# Reading a minibinder's interface with Immunity protein 26

The starting design is a 64-residue minibinder that lays its fourth strand along a loop of the target, Immunity protein 26 of a polymorphic toxin system from Ralstonia. Neighboring strands reach a helix and a second loop.

Target sequence: MSSHTYKEGDVFFVPLGGGECALGVVARANRKKGIVVGYLFKGFPENAPDYTTLDLAADCIVKILRFEDLALTKGNLPIVFHLKDWHAEEWPIPKFVREDPFTKRACFVSYADDDPSIELGEEPFAGNPMDYPKAGLAGAGFVEKLLAKLPT

Starting sequence: MKKLYRVRIYDKDNEMQEGIAEQLDDDLLEVALPDGSTYLMMLDDINQPDFQNKAGLRVKIIEE

In silico complex, binder last:
């Protein structure tokens, strides 16, 4: 009763309130470990008549996040459709950035392309941390709360 | 300007480690574990006995 399935290429609904919603794409998953990398999109009407006609364009991506699947398996993020002609290589897993809380020194963090539960290592950081997704593992409810704070 | 907390992190076997949490905004935290990995959570989940996550982690702020 309390477990919902999902797979790579599924699009899930993120309820935000206020007449708009977000959508997410399950880009990588380890269902045994319950870890997902999702591409998150905002700016869609809450009551779209057919989600399958929505264009998930790259300029609509607001976040990429590695998170626990509890909200998916509990049905809080219901699957609304599966992407047509799913090809994982069209949804590359980027390098993530982790900052030391005291020094603010940053490093790149890589996760295995075929298993988001595996951290491969850290590399010296170069660039602007704001251009990269935040490394780590987000707990249940974090996706919803994060997206609700972002401007439309 | 962002607030830092010392935290105790308990796993599913009730083994404790100390870590650092950074408040990202009014209600979101980033918890740095001793192994260098990070866990992103809602502030409201701190000290919650019914909080559920796959790792079985429970995070408590150390008051100073």
């Amino acid at each position: 009763m309390s477990s919902h399935t999902y797979k790579e290429g599924d699009v899930f609904f993120v309820p935000l309130g206020g007449g708009e919603c977000a959508l997410g794409v399950v880009a990588r998953a380890n269902r045994k470990k319950g870890i997902v990398v999702g591409y998150l999109f905002k700016g869609f009407p809450e009551n779209a008549p057919d989600y399958t006609t929505l264009d998930l364009a790259a300029d609509c991506i607001v976040k990429i996040l590695r998170f626990e699947d509890l909200a998916l398996t509990k049905g809080n993020l219901p699957i609304v459709f599966h992407l047509k002609d799913w090809h994982a290589e069209e949804w590359p897993i980027p390098k993530f950035v982790r900052e030391d809380p005291f020094t603010k020194r940053a490093c790149f963090v890589s996760y295995a392309d075929d298993d988001p539960s595996i951290e491969l290592g850290e590399e010296p950081f170069a660039g602007n941390p704001m251009d990269y997704p935040k490394a780590g593992l987000a707990g249940a409810g974090f996706v919803e709360k994060l997206l609700a704070k972002l401007p439309t | 300007m962002k607030k830092l907390y010392r935290v105790r992190i308990y796993d599913k076997d009730n083994e404790m480690q100390e870590g650092i949490a950074e408040q990202l905004d009014d209600d979101l935290l980033e918890v740095a574990l001793p192994d260098g990995s990070t866990y992103l959570m809602m502030l409201d989940d701190i000290n919650q006995p019914d909080f559920q996550n796959k790792a079985g982690l429970r995070v408590k702020i150390i008051e100073e």

The binder's Thr38 and Leu40 form backbone hydrogen bonds with target Leu137 and Gly139. Its Leu28 and Met42 rest against the helix bearing Phe142, while its acidic residues meet target lysines. All structures and binding outcomes here are computational predictions, not experimental measurements.

Each candidate is built on and compared with the parent, the best design so far. Edited residues belong to the binder, and the residues they contact belong to the target.

## 1. p.Leu28Trp + p.Asn53Arg

Leu28 lies against target Phe142, Lys145, Leu146 and Lys149, while Asn53 grazes Glu68 and Leu70. What do two larger side chains do?

The calculation strongly disfavors them. Trp28 loses Lys145, and Arg53 only brushes Glu68. The indole may fit the helix less well than leucine, though either edit could be responsible.

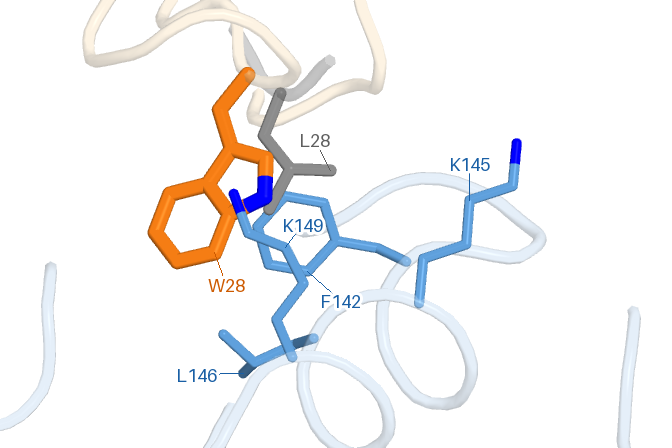
Binder p.Leu28Trp beside target Phe142, Lys145, Leu146 and Lys149, with the old side chain gray, the new orange and target residues blue. Here and below, any dashes link polar atoms that lie close in one sampled model; the text follows the consensus of the predictions, so the two can differ.

## 2. p.Leu4Phe + p.Leu24Ile + p.Asp27Asn

Leu4 touches target Phe102, Leu24 touches Lys134, and Asp27 forms salt bridges with Lys145 and Lys149. How does this trio fare?

It ranks far lower. No reliable pose emerges, so contacts cannot explain the result, although removing Asp27's charge is one plausible cost.

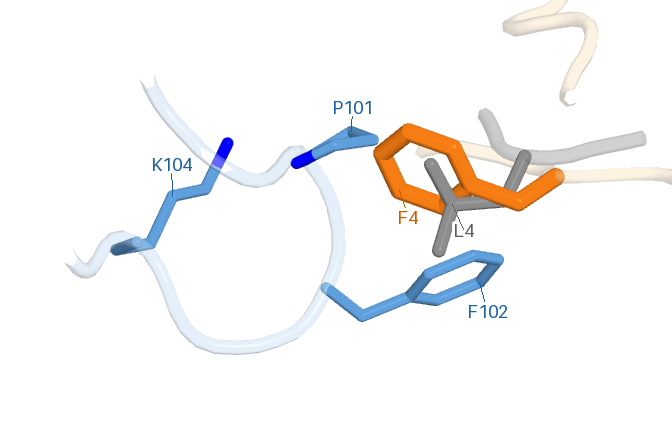
Binder p.Leu4Phe near target Pro101, Phe102 and Lys104.

## 3. p.Asp25Glu + p.Leu28Ile

Asp25 rests on target Lys149, and Leu28 spans the helix face. Do close chemical relatives behave alike?

This candidate is a poorer predicted binder. Glu25 finds no stable partner, and Ile28 retains only Phe142. Together with the tryptophan result, this suggests that leucine's shape matters.

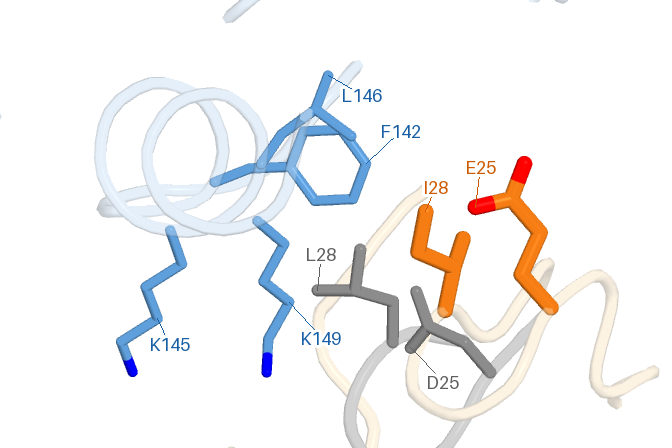
Binder p.Leu28Ile and p.Asp25Glu with target Phe142, Lys145, Leu146 and Lys149.

## 4. p.Glu22Arg + p.Asp27Phe

Glu22 pairs with target Lys104, and Asp27 with Lys145 and Lys149. What follows from replacing both acids?

Binding is predicted to weaken greatly. Arg22 pairs with Glu99 instead, and Phe27 leans on Lys149. These contacts apparently cannot replace the charge complementarity with the lysines.

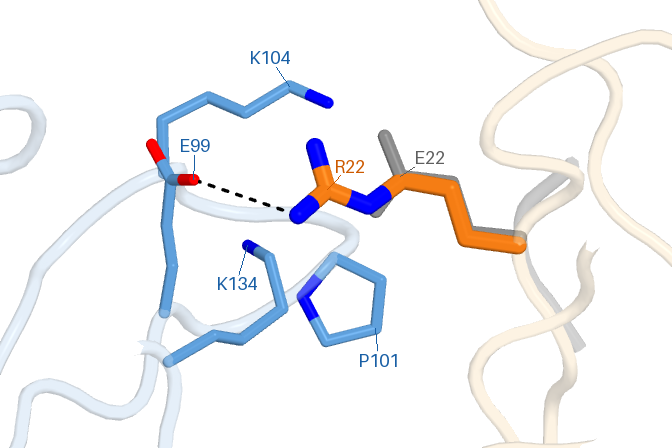
Binder p.Glu22Arg among target Glu99, Lys104 and Lys134.

## 5. p.Gly36Gln + p.Tyr39Ser + p.Asn53His

Gly36's backbone bonds to target Arg98. Tyr39 hydrogen-bonds to Glu68 and covers Leu137 and Gly139, while Asn53 is peripheral. Where does this combination rank?

It ranks far below the parent. Gln36 loses the bond, and all three new residues merely skim the target. Losing the ring and the glycine's backbone freedom may both contribute.

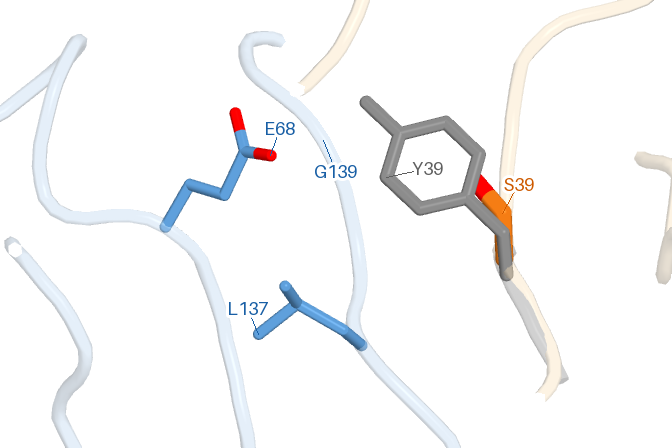
Binder p.Tyr39Ser with target Glu68, Leu137 and Gly139.

## 6. p.Ile20Val + p.Ala55Gln

Ile20 sits on target Pro101 and Phe102, and Ala55 hardly reaches Glu68. What happens when one shrinks and the other grows?

The calculation favors the pair, and this becomes the parent. Val20 keeps both contacts, while Gln55 just brushes Lys33. The contacts offer no clear explanation.

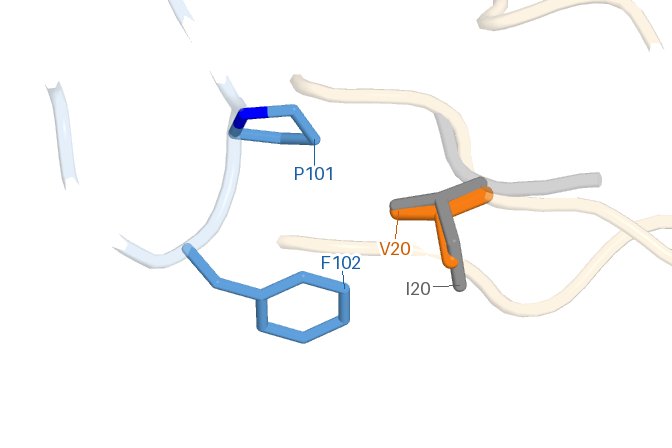
Binder p.Ile20Val against target Pro101 and Phe102.

## 7. p.Met42Leu + p.Glu64Gln

Met42 touches target Gly141 and Lys145, whereas Glu64 has no regular partner. How does the calculation respond?

It predicts stronger binding, and both edits are carried forward. Leu42 adds Phe142, while Gln64 stays off the interface, so better nonpolar packing is the likelier cause. Binder Gln55 now reaches Leu137, and binder Tyr39 gives up Glu68 and Gly139.

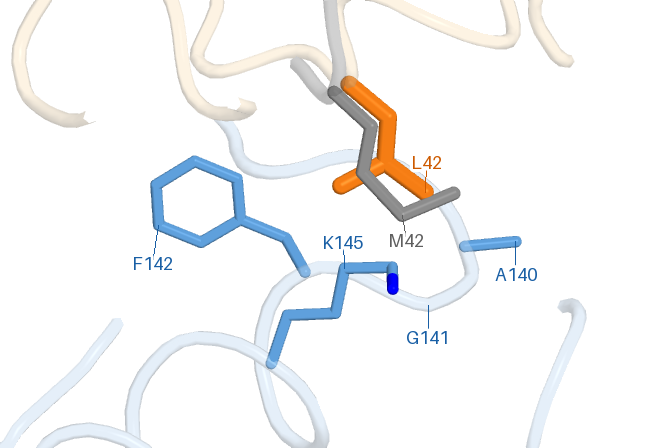
Binder p.Met42Leu beside target Gly141, Phe142 and Lys145.

## 8. p.Asp27Phe + p.Leu29Gln + p.Asn53Asp

Asp27 pairs with target Lys145 and Lys149, Leu29 grazes Phe142, and Asn53 now lies against Glu68. What is the combined effect?

This is a much poorer predicted binder. Phe27 touches both lysines without salt bridges, Gln29 loses contact, and Asp53 brings negative charge near Glu68. Electrostatics may suffer at both sites.

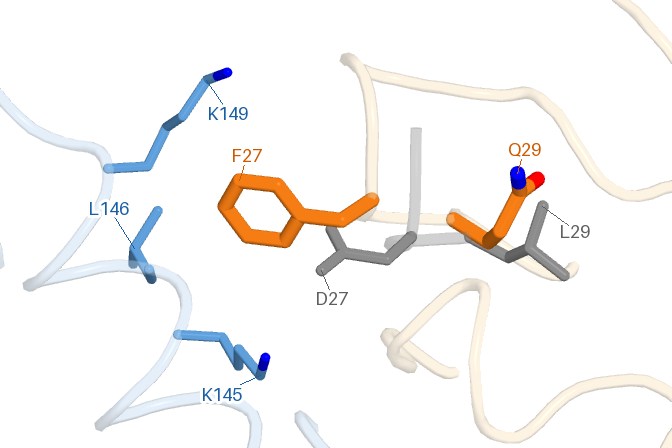
Binder p.Asp27Phe and p.Leu29Gln near target Lys145, Leu146 and Lys149.

## 9. p.Leu4Met + p.Gln55Gly

Leu4 touches target Phe102. Gln55 now bonds to Glu68 through backbone and side chain, and rests on Leu137. How do these replacements compare?

They rank lower. Met4 adds Pro101, but Gly55 scarcely meets Glu68. The loss of glutamine's contacts probably outweighs that addition.

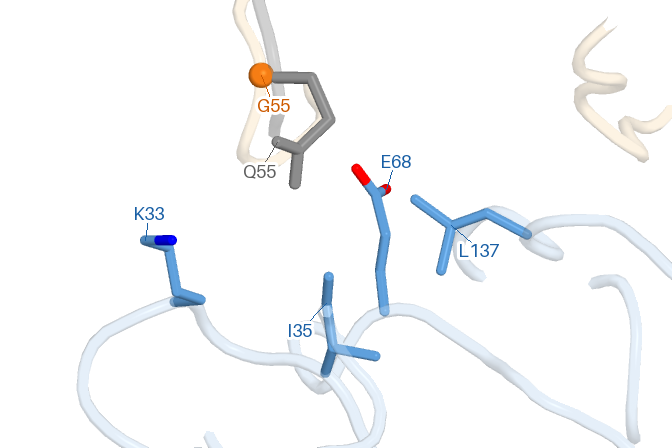
Binder p.Gln55Gly with target Lys33, Glu68 and Leu137.

## 10. p.Leu4Met + p.Leu42Asp

Leu4 meets target Phe102, and Leu42 covers Gly141, Phe142 and Lys145. What does an acid beside that lysine bring?

Predicted binding weakens. Met4 again adds Pro101, and Asp42 forms a salt bridge with Lys145 but leaves Gly141 and Phe142. Nonpolar cover seems more valuable here, though the methionine's share is unknown.

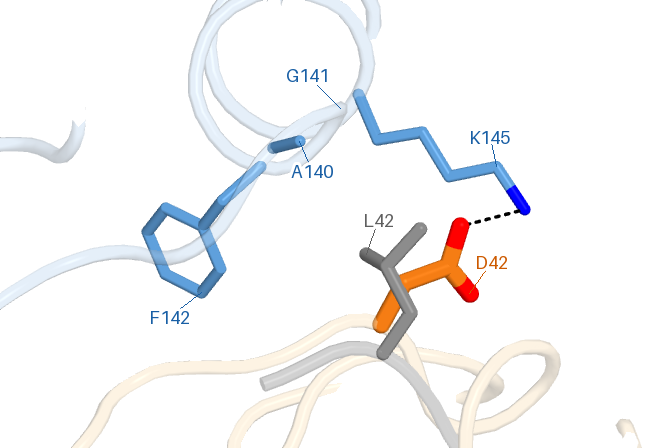
Binder p.Leu42Asp beside target Gly141, Phe142 and Lys145.

## 11. p.Leu42Asn + p.Gln55Lys

Leu42 packs against target Gly141, Phe142 and Lys145, while Gln55 engages Glu68 and Leu137. How do an amide and a base fare?

The calculation disfavors them. Asn42 bonds to Gly141's backbone but loses Phe142. Lys55 keeps Leu137 and the backbone bond, yet forms no salt bridge with Glu68. Both lost packing and the missing side-chain bond could matter.

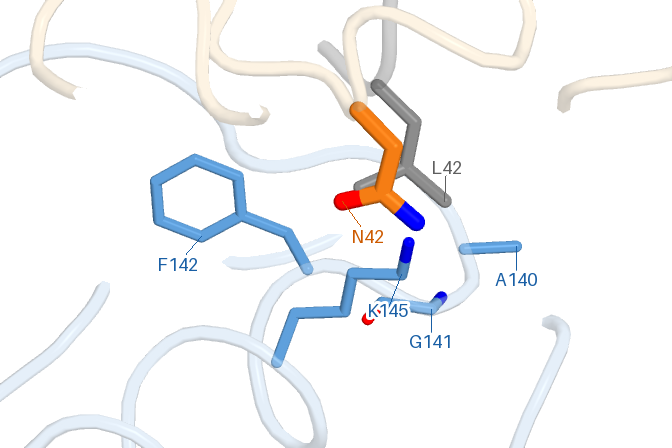
Binder p.Leu42Asn beside target Gly141, Phe142 and Lys145.

## 12. p.Asp26Glu + p.Asn53Glu

Asp26 has no consistent partner, and Asn53 touches target Glu68. What do two glutamates change?

The candidate ranks lower. Glu26 grazes Lys149, Glu53 only skims Leu70, and binder Lys54 loses its hold on Glu68. The target's acidic patch may repel the added charge.

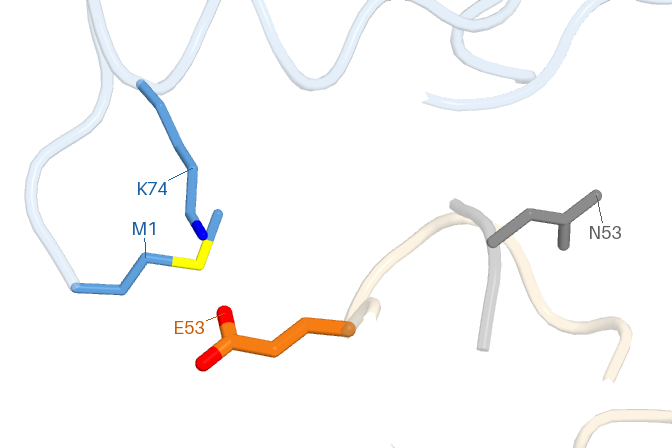
Binder p.Asn53Glu with target Met1 and Lys74, the old binder laid onto the new pose.

## 13. p.Asp26Glu + p.Glu30Gln

Asp26 lacks a steady contact, while Glu30 forms a salt bridge with target Lys134. How much does that bridge matter?

The ranking is essentially unchanged, and the parent stays. Glu26 remains unengaged, and Gln30 brushes Glu99 and Lys134. The bridge appears dispensable, and tolerance of Glu26 points to Glu53 as the previous candidate's problem.

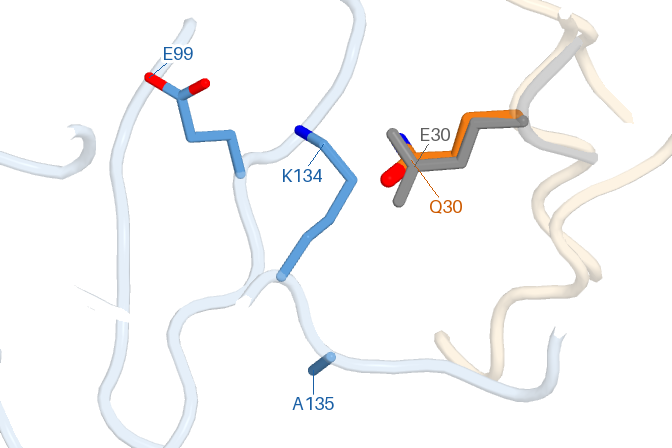
Binder p.Glu30Gln near target Glu99, Lys134 and Ala135.

## 14. p.Asp25Trp + p.Thr38Tyr + p.Leu40Met

Asp25 now pairs with target Lys149. Thr38 touches Arg98 and bonds to Ala135 and Leu137, while Leu40 nestles among Lys134, Leu137, Ala138 and Phe142. What do these longer side chains do?

They are predicted to weaken binding. Tyr38 gains Pro101 but drops Ala135, Met40 gains Gly136, and Trp25 forfeits the salt bridge. Binder Val20 and Leu42 also lose contacts, suggesting that the bulk disturbs the fit.

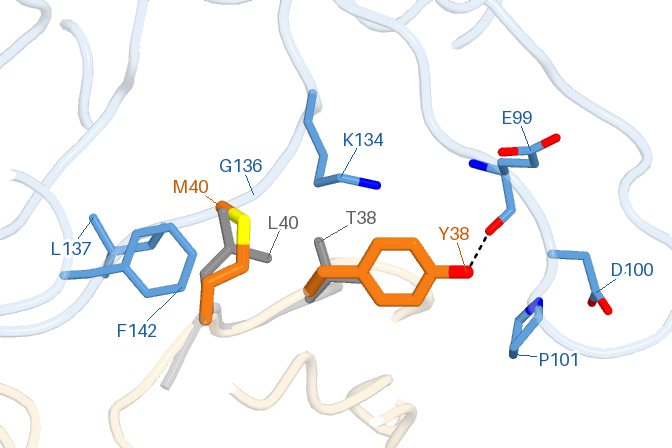
Binder p.Leu40Met and p.Thr38Tyr with target Pro101, Lys134, Leu137 and Phe142.

## 15. p.Asn53Pro + p.Gln55Glu

Asn53 rests on target Glu68, and Gln55 hydrogen-bonds to it. How does this revised loop perform?

It is a poorer predicted binder. Pro53 hardly touches Glu68, and Glu55 keeps the backbone bond but sets acid beside acid. Repulsion is plausible, as is backbone strain from proline.

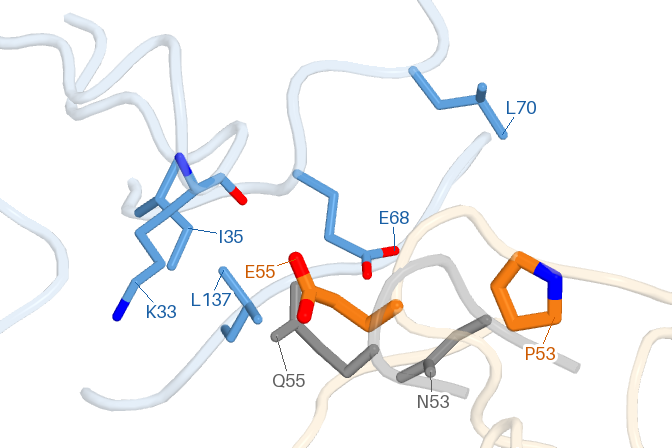
Binder p.Gln55Glu and p.Asn53Pro near target Glu68, Leu70 and Leu137.

## 16. p.Tyr39Phe + p.Lys54Asn

Tyr39 lies on target Leu137. Lys54 bonds to Glu68 through its backbone and pairs with Asp69. What follows from removing a hydroxyl and a charge?

The calculation disfavors this candidate. Phe39 keeps Leu137 and adds Gly139, while Asn54 reduces the Asp69 salt bridge to a hydrogen bond. The lost charge is the more evident suspect.

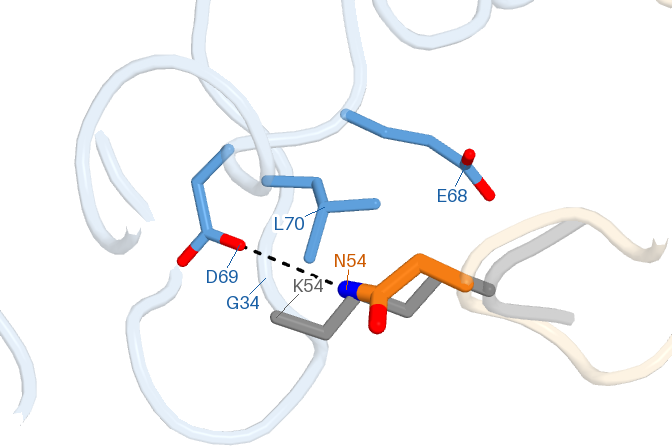
Binder p.Lys54Asn with target Glu68, Asp69 and Leu70.

## 17. p.Ser37Arg + p.Thr38Ser + p.Glu63Gly

Ser37 grazes target Arg98, Thr38 engages Arg98, Ala135 and Leu137, and Glu63 has no steady partner. Where do these edits lead?

The candidate ranks higher and becomes the parent. Arg37 still only grazes Arg98, Ser38 keeps just the Leu137 backbone bond, and Gly63 stays uninvolved. Binder Leu4 gains Pro101, and binder Leu40 trades Lys134 for Gly136. The sheet may settle more comfortably, but no single edit can be credited.

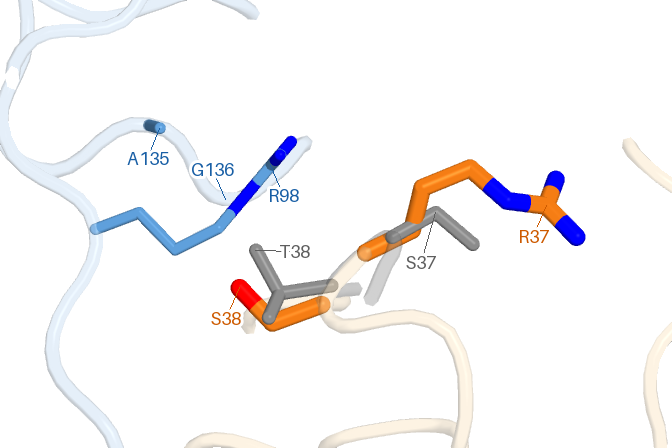
Binder p.Thr38Ser and p.Ser37Arg near target Arg98, Ala135 and Gly136.

## 18. p.Glu22Gln + p.Glu30His + p.Leu40Val

Glu22 and Glu30 pair with target Lys104 and Lys134. Leu40 bonds to the target loop and packs from Gly136 to Phe142. How does this set compare?

It ranks far lower, without a dependable pose to interpret. Since Glu30's charge seemed dispensable earlier, suspicion falls more on positions 22 and 40.

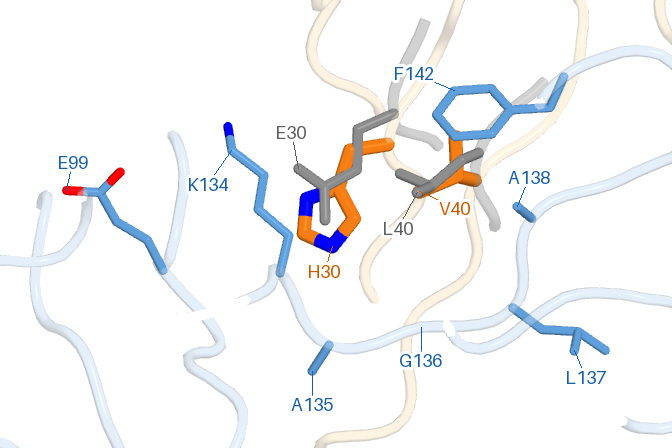
Binder p.Leu40Val and p.Glu30His with target Lys134, Leu137 and Phe142.

## 19. p.Ala32Val + p.Leu40Ser

Ala32 scarcely meets target Pro101, while Leu40 covers Gly136, Leu137, Ala138 and Phe142. What does redistributing bulk do?

Binding is predicted to weaken. Val32 reaches Pro101, but binder Leu4 and Val20 lose it. Ser40 keeps its backbone bonds yet sheds packing on Gly136 and Leu137, suggesting that this site needs leucine's size and shape.

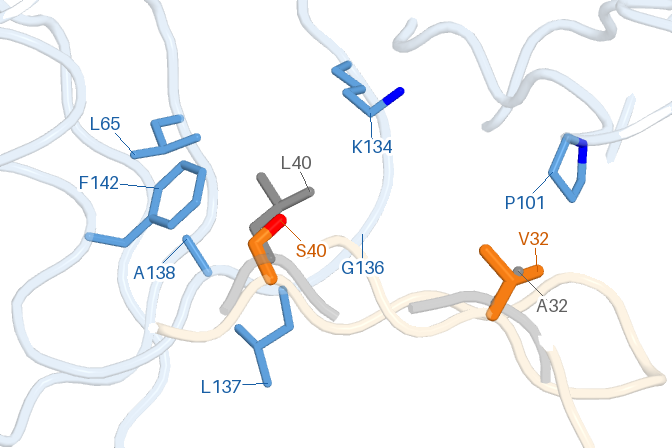
Binder p.Leu40Ser and p.Ala32Val with target Pro101, Leu137 and Phe142.

## The resulting design

Candidate 17 is the best overall, ranking far above the start with a confidently predicted interface. It carries p.Ile20Val + p.Ser37Arg + p.Thr38Ser + p.Met42Leu + p.Ala55Gln + p.Glu63Gly + p.Glu64Gln.

Final sequence: MKKLYRVRIYDKDNEMQEGVAEQLDDDLLEVALPDGRSYLMLLDDINQPDFQNKQGLRVKIIGQ

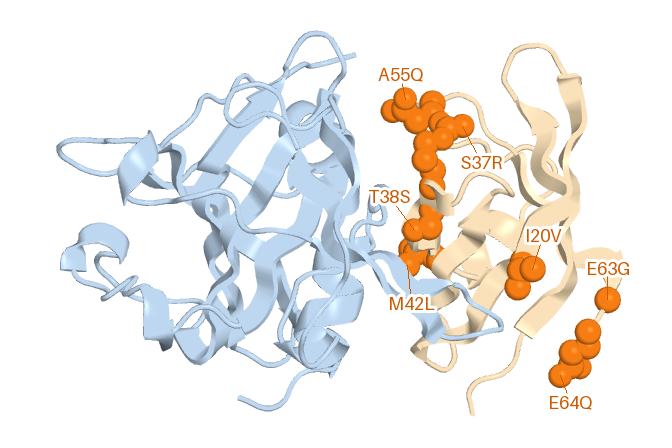
The final complex, with the target pale blue, the binder pale orange and side chains that differ from the start as orange spheres.

## What this target wants

The predictions favor backbone pairing of binder positions 38 and 40 with target Leu137 and Gly139, with a small side chain at 38 and an aromatic one at 39. Leucines at binder positions 28, 40 and 42 surround target Phe142, while aliphatic residues at 4 and 20 cover Pro101 and Phe102.

At the edges, they favor acids at binder positions 22, 25 and 27 facing target Lys104 and Lys149, and binder Asn53, Lys54 and Gln55 facing target Glu68 and Asp69.

Although edits always came in combinations, the predictions argue against polar or reshaped substitutes for the three leucines, aromatics in place of those acids, and negative charge beside target Glu68.